Scientist: The target is TINCR ubiquitin domain containing, from Tetrapoda, possibly just one domain: METLRRSLSRWKRYHIEVHLQEEDRLLPLTVRPTDTVSDLRAQLVRQGVTSWKKTFYYNAKQLADHETVRDVNIQNGSVLLLVGDP

The starting nanobody is: QVQLVESGGGLVQPGGSLRLSCAASGFTISKAFMIWVRQAPGKGPEWIAYIHSTRRRTRDDSTKGRFTISRDNAKNTLYLQMTSLKPEDTALYYCARPSRSNPPLGYRGPGTQVTVSS

Modelled complex:
Amino acid sequence: METLRRSLSRWKRYHIEVHLQEEDRLLPLTVRPTDTVSDLRAQLVRQGVTSWKKTFYYNAKQLADHETVRDVNIQNGSVLLLVGDP
Amino acid sequence: QVQLVESGGGLVQPGGSLRLSCAASGFTISKAFMIWVRQAPGKGPEWIAYIHSTRRRTRDDSTKGRFTISRDNAKNTLYLQMTSLKPEDTALYYCARPSRSNPPLGYRGPGTQVTVSS
């Protein structure tokens, strides 16, 4: 049962956007429910976006790197905010 | 100095409609990421719609397609058209421009109260 749910979760994808506050632009990402915030940072780095020490916000909540897309209820069409240090 | 002032709220019956306005000064609204946020008593803020350049998004789970964000660049004003209002839409509604100085909401207005009640 749990193994089957994990298998089905691998196929599910959400199309989201990340607002890069300092650059004032929206960057599309495709994520899975099992991706962590740390995994989202890695995706941004692969696209040439410096995401180290920047903070993700979703629906006014600050996100921790260990939390998953499912944990914070990110869904298809969600918009995240990425804010750098002052 | 950045200023946002909301208007258009009020008491409305279930099923009714309202259009909220957010007049902006101190920056050009067409070049900013802008959001509408609502906050009901005892609840956290909820981001309900956003607009940036030509892109716009409304959160489907909470509003079920009943709300539409738009702007008038000549008036430097942001709008939220609300239809089919329900008692659970009762909240303080405000617009925000995220900034580094006060994340995640940055600059926000004082808000306009929407009350949906018979």
């Amino acid at each position: 049962m749990e193994t089957l749910r994990r298998s089905l979760s691998r196929w599910k994808r959400y199309h989201i956007e990340v607002h890069l506050q300092e650059e004032d632009r929206l960057l599309p990402l495709t994520v899975r429910p099992t991706d962590t915030v740390s995994d989202l940072r890695a995706q941004l780095v692969r696209q040439g976006v410096t995401s180290w020490k920047k903070t993700f916000y979703y629906n006014a909540k600050q996100l921790a790197d260990h939390e998953t897309v499912r944990d914070v209820n990110i869904q298809n069409g969600s918009v995240l905010l990425l804010v750098g240090d002052p | 100095q950045v200023q946002l002032v909301e208007s258009g709220g009020g008491l409305v019956q279930p099923g009714g409609s309202l259009r909220l306005s957010c007049a902006a000064s101190g920056f050009t609204i067409s070049k900013a990421f802008m959001i509408w946020v609502r906050q009901a008593p005892g609840k956290g803020p909820e981001w309900i719609a956003y607009i940036h350049s030509t892109r716009r998004r409304t959160r489907d789970d909470s509003t079920k397609g009943r709300f539409t964000i738009s702007r008038d660049n000549a008036k430097n004003t942001l709008y939220l058209q609300m239809t089919s209002l329900k008692p659970e839409d009762t909240a303080l509604y405000y617009c925000a421009r995220p900034s580094r100085s006060n994340p995640p909401l940055g600059y926000r207005g004082p808000g306009t109260q929407v009350t949906v009640s018979s």

How does it sit?

Colleague: Structures and outcomes here all come from a prediction model and its scoring of the interface, with nothing measured in a lab. Numbering runs sequentially along each chain, following no antibody scheme.

Phe33 in CDR1 lies against target strand residues His19 and Val79. CDR2 meets target Glu17, Asp24 and Leu26, while CDR3 reaches target Gln21, Glu22 and Tyr57. Framework Trp47 covers target Asn59, Ala60 and Leu81.

Scientist: What do the binder substitutions His52→Arg and Arg100→Ser do?

Colleague: His52 in CDR2 hydrogen-bonds to target Asp24, and Arg100 in CDR3 forms a salt bridge with target Glu22. The variant comes out behind the start in the prediction. It has no reliable placement, so losing those polar anchors is only a possible cause.

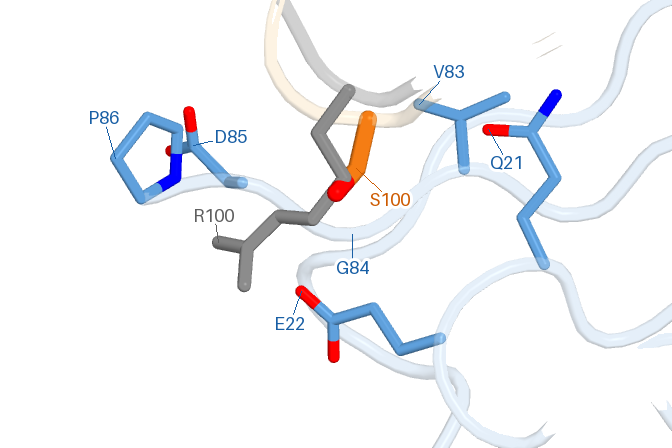
Arg100→Ser, with the old side chain gray, the new one orange, and target residues including Glu22 and Asp85 blue. The close-ups each come from a single predicted structure, whose polar contacts are dashed; the discussion ignores those that don't recur across predictions.

Scientist: And Phe33→Val, Arg55→Gln and Arg57→Gly?

Colleague: Phe33 touches target His19 and Val79, and both CDR2 arginines pair with target Glu17. Predicted binding is reduced. The pose is uncertain, but removing two positive charges beside an acid may contribute.

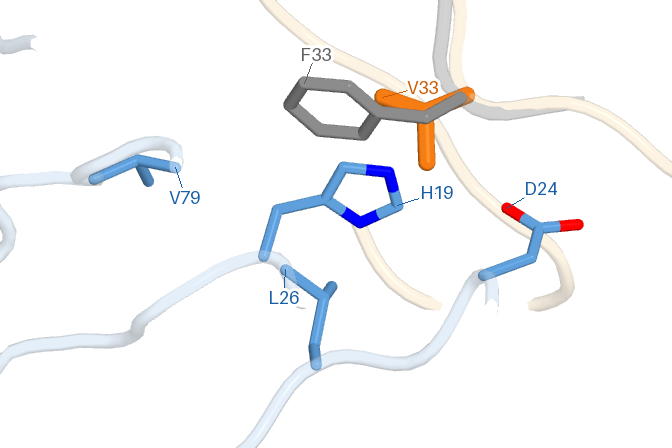
Phe33→Val, overlaid on the earlier pose, near target His19 and Val79.

Scientist: What about Tyr50→Arg, Arg55→Leu and Pro104→Asn?

Colleague: Tyr50 and Arg55 in CDR2 engage target Glu17, while Pro104 in CDR3 rests on target Tyr57 and Ala60. This variant is inferior by the score. It cannot be placed confidently, though trading two rings for polar side chains could cost packing.

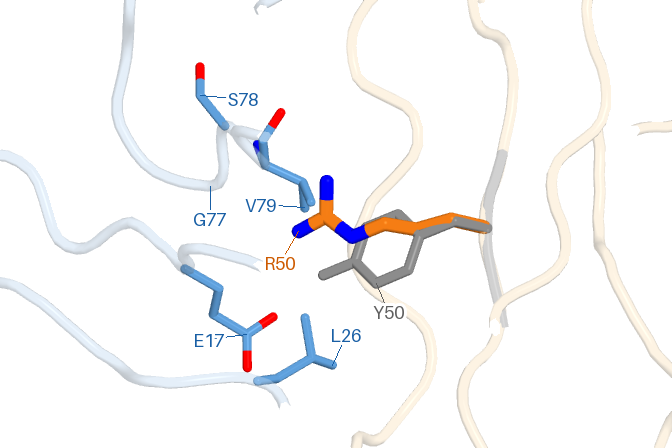
Tyr50→Arg, overlaid on the earlier pose, near target Glu17 and Val79.

Scientist: Lys31→Phe with Arg57→Lys?

Colleague: Lys31 in CDR1 grazes target Asp24, and Arg57 pairs with target Glu17. Predicted binding is essentially unchanged, so the start remains the current lead. Phe31 stays peripheral, and Lys57 lies against target Gly77, suggesting the lost salt bridge is dispensable.

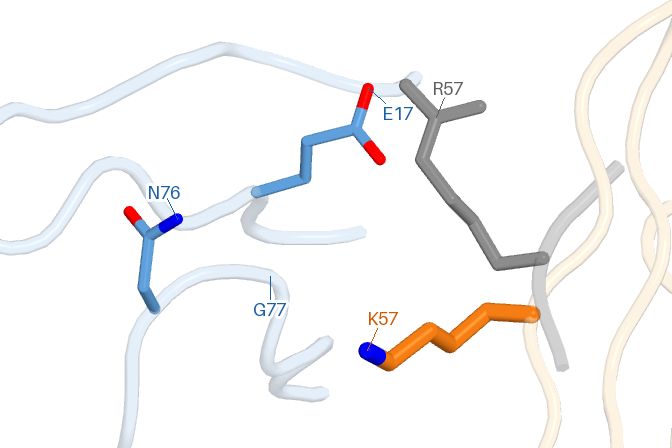
Arg57→Lys near target Glu17, Asn76 and Gly77.

Scientist: How do Arg55→Thr and Pro104→Leu fare?

Colleague: Arg55 contacts target Glu17 and Leu26, and Pro104 contacts target Tyr57 and Ala60. The pair comes out ahead in the prediction and becomes the current lead. Thr55 keeps only the leucine contact, Leu104 additionally reaches target Lys61, and framework Asp60 gains a backbone hydrogen bond with target Asn76. Either substitution could be responsible.

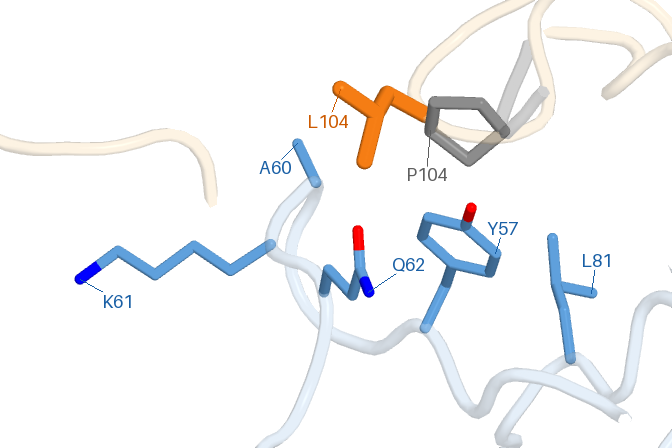
Pro104→Leu near target Tyr57, Ala60 and Lys61.

Scientist: From there, Thr55→Gly, Ser99→Thr and Leu104→Pro?

Colleague: Thr55 touches target Leu26, Ser99 in CDR3 bonds through its backbone to target Gln21, and Leu104 spans target Tyr57, Ala60 and Lys61. Predicted binding is greatly improved, and all three carry forward.

Gly55 has no lasting contact, Thr99 only brushes target Gln21, and Pro104 resumes its earlier packing. Binder His52 and Ser53 gain hydrogen bonds to target Asp24, while binder Arg57 loses its salt bridge. Glycine may let CDR2 settle and proline may stiffen CDR3, but no single effect is isolated.

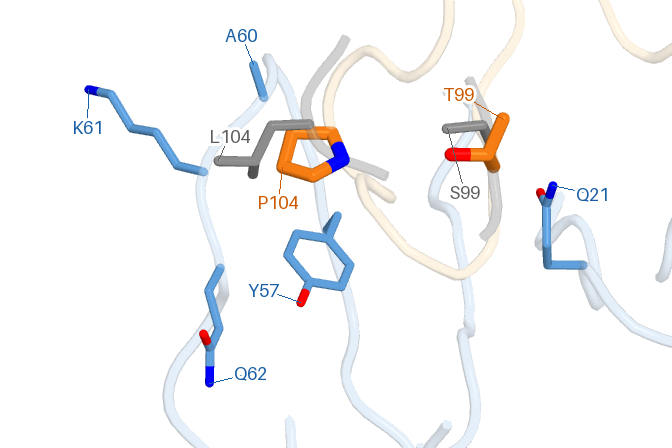
Leu104→Pro and Ser99→Thr near target Gln21, Tyr57 and Ala60.

Scientist: What happens with Gly55→Gln, Arg56→Pro and Thr58→Ile?

Colleague: Within CDR2, Gly55 is free, Arg56 pairs with target Glu17 and lies on target Leu26, and Thr58 skims target Gly77. The variant falls far behind in the prediction. None of the new residues holds a contact. Although binder Arg57 takes over the salt bridge, lost packing or a distorted loop may outweigh that.

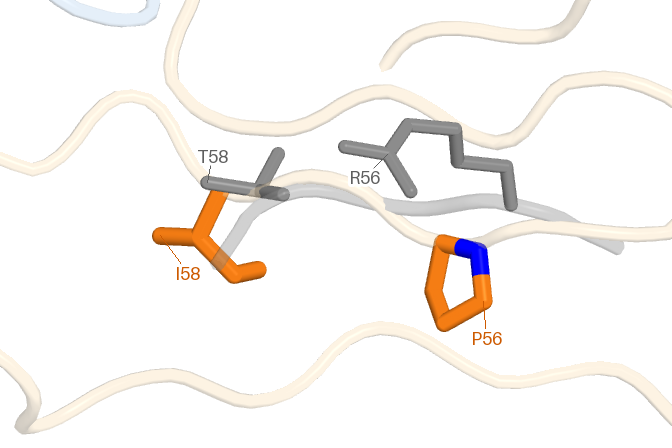
Arg56→Pro and Thr58→Ile, with the old binder overlaid on the new pose and no target residue near enough to draw.

Scientist: And Thr99→Gly alone?

Colleague: Thr99 makes only glancing contact with target Gln21. The score is about level, and threonine stays. Gly99 is equally marginal, so this side chain probably matters little. Binder Arg100 trades its salt bridge with target Glu22 for a hydrogen bond to that residue's backbone.

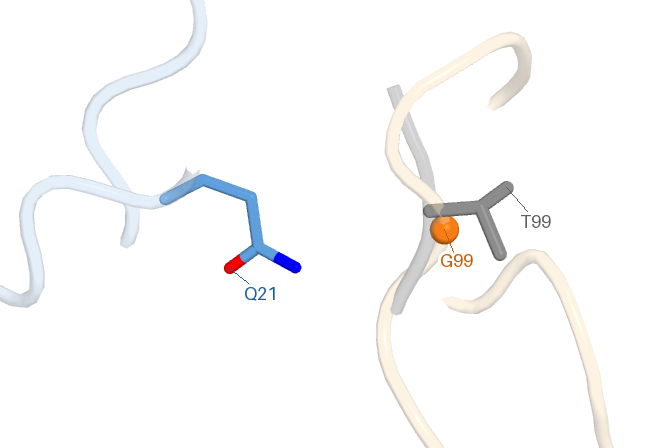
Thr99→Gly beside target Gln21.

Scientist: Thr28→Pro, Phe33→Leu and Ser53→Arg?

Colleague: Thr28 in CDR1 has no regular partner, Phe33 now covers target His19, Val79 and Leu81, and Ser53 hydrogen-bonds to target Asp24. The combination is computed to be roughly neutral and is not kept. Pro28 remains unengaged, Leu33 touches only target His19, and Arg53 forms a salt bridge with target Asp24. The effects may be small or may cancel.

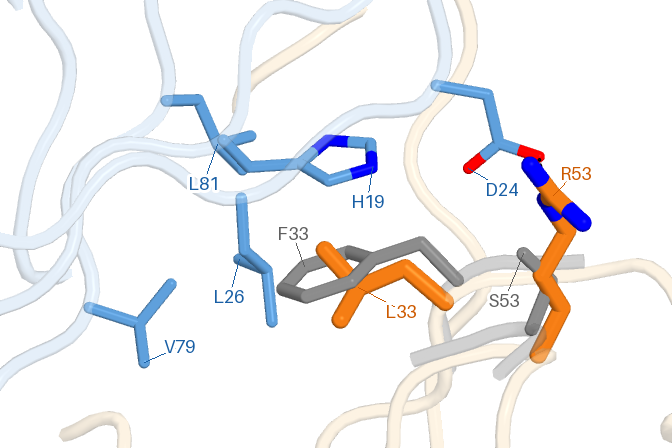
Phe33→Leu and Ser53→Arg near target His19, Asp24 and Val79.

Scientist: What of Arg56→Lys, Pro103→Phe and Pro104→Ile?

Colleague: Arg56 engages target Glu17 and Leu26. Both CDR3 prolines rest on target Tyr57, with Pro103 also meeting target Val83. The set is computed to be unfavorable. Lys56 preserves the salt bridge and Ile104 the packing partners, but Phe103 loses target Val83. Removing both prolines may loosen the loop.

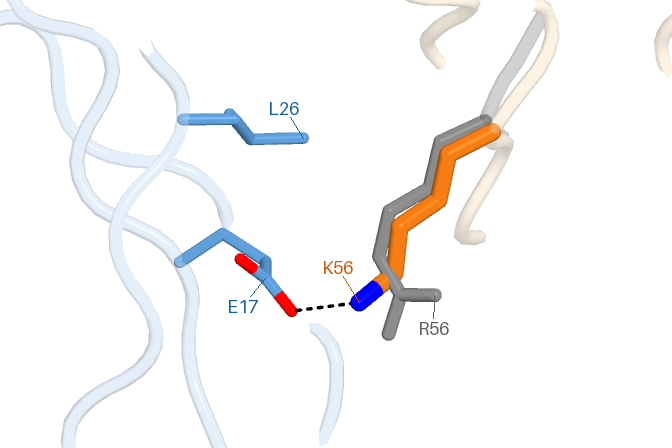
Arg56→Lys near target Glu17 and Leu26.

Scientist: And Phe33→Leu by itself?

Colleague: The phenyl ring lies across target His19, Val79 and Leu81. Leucine is superior by the score, giving a new current lead. It retains only target His19, but binder Tyr50 shifts its hydrogen bond from target Glu17 to the backbone of target Val79, and binder Thr58 bonds to that glutamate. A smaller hydrophobic side chain may let these neighbors seat better.

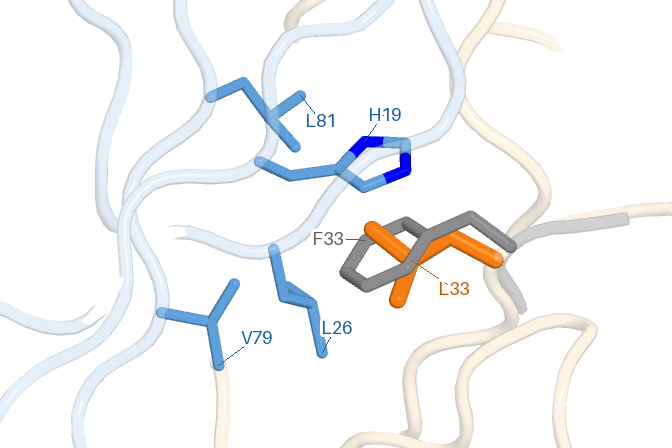
Phe33→Leu near target His19, Val79 and Leu81.

Scientist: How about Ser53→Arg, Thr99→Ser and Pro104→Leu?

Colleague: Ser53 bonds to target Asp24, Thr99 brushes target Gln21, and Pro104 sits on target Tyr57 and Ala60. Predicted binding is sharply reduced. Arg53 gains a salt bridge to target Asp24 and Leu104 reaches target Lys61, while binder Thr58 loses its bond to target Glu17. These contacts do not readily explain so large a drop.

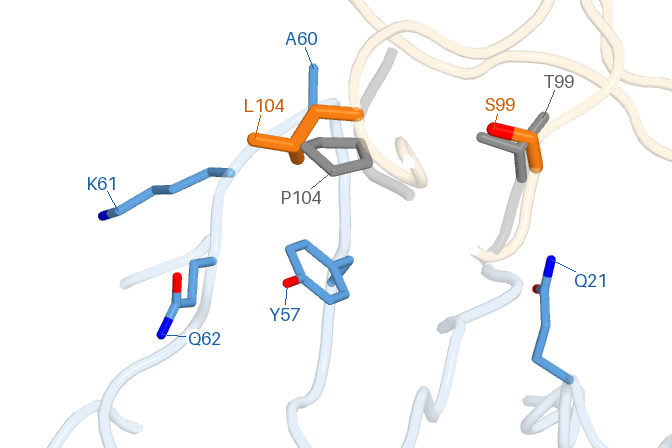
Pro104→Leu and Thr99→Ser near target Gln21, Tyr57 and Lys61.

Scientist: Thr58→Asn with Pro104→Trp?

Colleague: Thr58 bonds to target Glu17 and touches target Gly77 and Val79, while Pro104 meets target Tyr57 and Ala60. By the score, this variant is far inferior. No dependable pose emerges; tryptophan may be too bulky, or asparagine may miss the packing that threonine's methyl group offers.

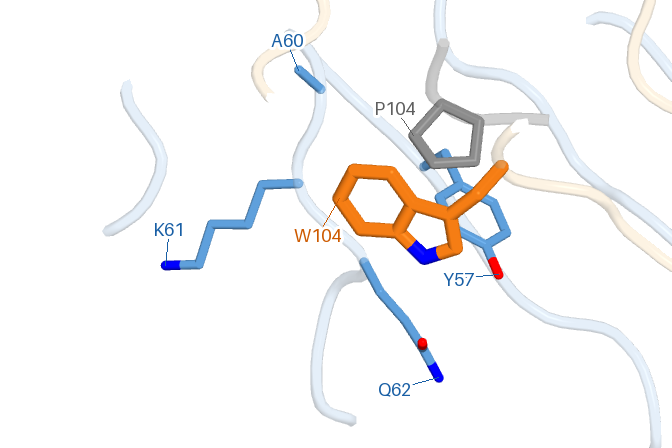
Pro104→Trp near target Tyr57, Ala60 and Lys61.

Scientist: What do Thr99→Ser and Pro104→Gly give?

Colleague: Thr99 grazes target Gln21, and Pro104 lies against target Tyr57 and Ala60. The prediction puts this pair far behind. Its placement is unresolved, but glycine removes both ring packing and backbone restraint, a plausible cost.

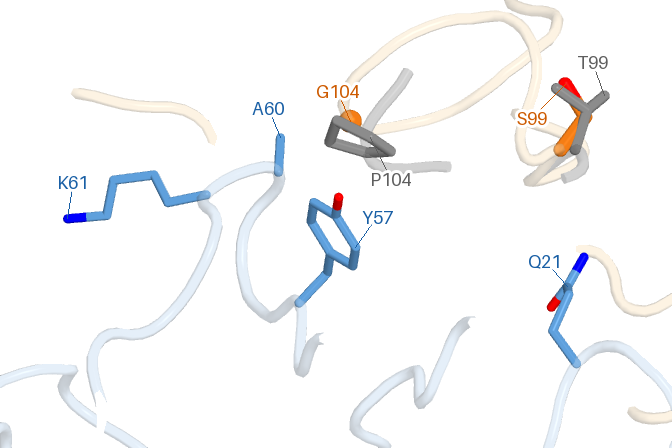
Pro104→Gly and Thr99→Ser, overlaid on the earlier pose, near target Gln21, Tyr57 and Ala60.

Scientist: And Ser53→Asp, Pro98→Gln and Pro103→Glu?

Colleague: Ser53 bonds to target Asp24. In CDR3, Pro98 contacts target Gln21 and Leu81, and Pro103 contacts target Tyr57 and Val83. Together the substitutions are computed to be strongly unfavorable. Without a trustworthy pose, repulsion between aspartates and polar groups on a hydrophobic patch remain conjectures.

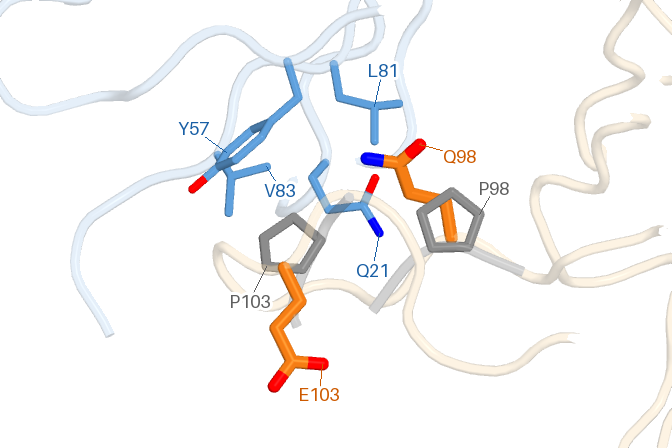
Pro98→Gln and Pro103→Glu, overlaid on the earlier pose, near target Tyr57, Leu81 and Val83.

Scientist: Thr99→Ser with Pro104→Asp?

Colleague: Again, Thr99 skims target Gln21 and Pro104 covers target Tyr57 and Ala60. Predicted binding is greatly reduced. The new contacts are uncertain, though burying a charge against that largely nonpolar surface would probably be costly.

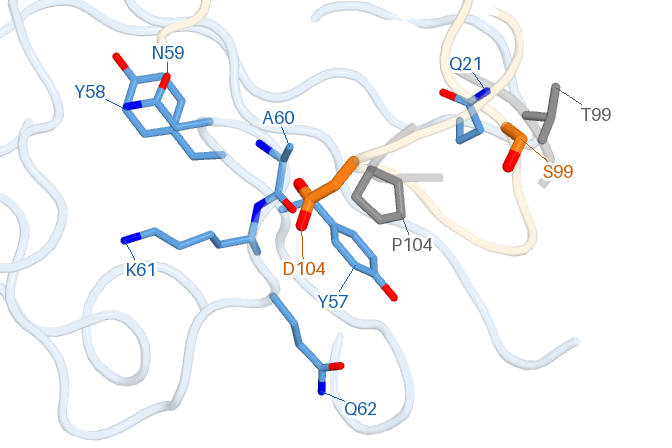
Pro104→Asp and Thr99→Ser, overlaid on the earlier pose, near target Gln21, Tyr57 and Ala60.

Scientist: What about Pro103→Leu alone?

Colleague: Pro103 rests on target Tyr57 and Val83. Leucine comes out far behind in the prediction. It keeps both partners, yet binder Tyr50 and Thr58 lose their hydrogen bonds to the target. Proline's shape may therefore help position the wider interface.

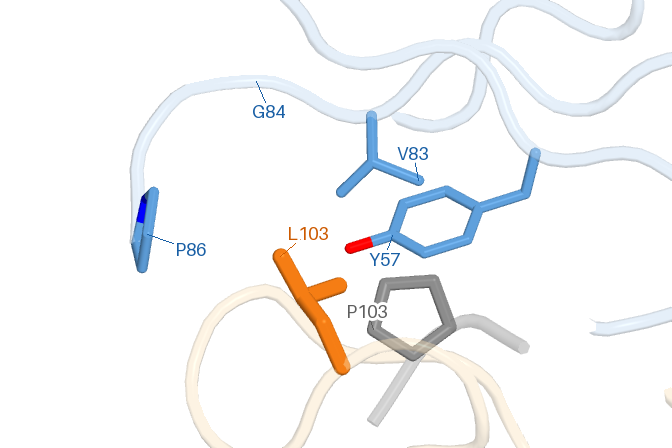
Pro103→Leu near target Tyr57 and Val83.

Scientist: Which design is best overall?

Colleague: The one carrying Phe33→Leu, Arg55→Gly and Ser99→Thr relative to the start. It is far superior by the score, with a confidently predicted interface.

Its sequence is: QVQLVESGGGLVQPGGSLRLSCAASGFTISKALMIWVRQAPGKGPEWIAYIHSTGRRTRDDSTKGRFTISRDNAKNTLYLQMTSLKPEDTALYYCARPTRSNPPLGYRGPGTQVTVSS

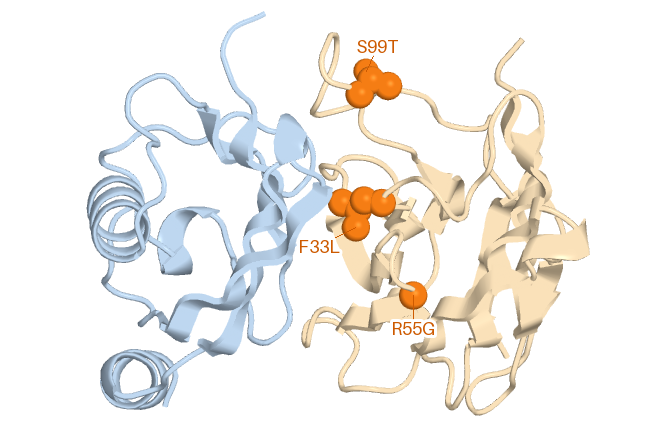
The whole final complex, target pale blue and binder pale orange, with side chains that differ from the start as orange spheres.

Scientist: So what does this target want from a binder?

Colleague: The predictions favor compact, rigid packing around target Tyr57, Ala60, Leu81 and Val83, supplied by binder Pro98, Pro103 and Pro104 alongside the aromatic Trp47, which no variant changes. The evidence is cleanest for Pro103. Leucine at binder position 104 appears in one improvement, but the best designs have proline.

The target's acids take polar or positive partners in the model: binder Arg56 and Thr58 for target Glu17, binder His52 and Ser53 for target Asp24, and binder Arg100 for target Glu22. On the binder, leucine is favored over phenylalanine at 33, and glycine suits 55, though its benefit is never isolated.

The predictions argue against replacing the CDR3 prolines with charged, flexible or bulky residues, and against assuming that an extra salt bridge or contact makes a better design.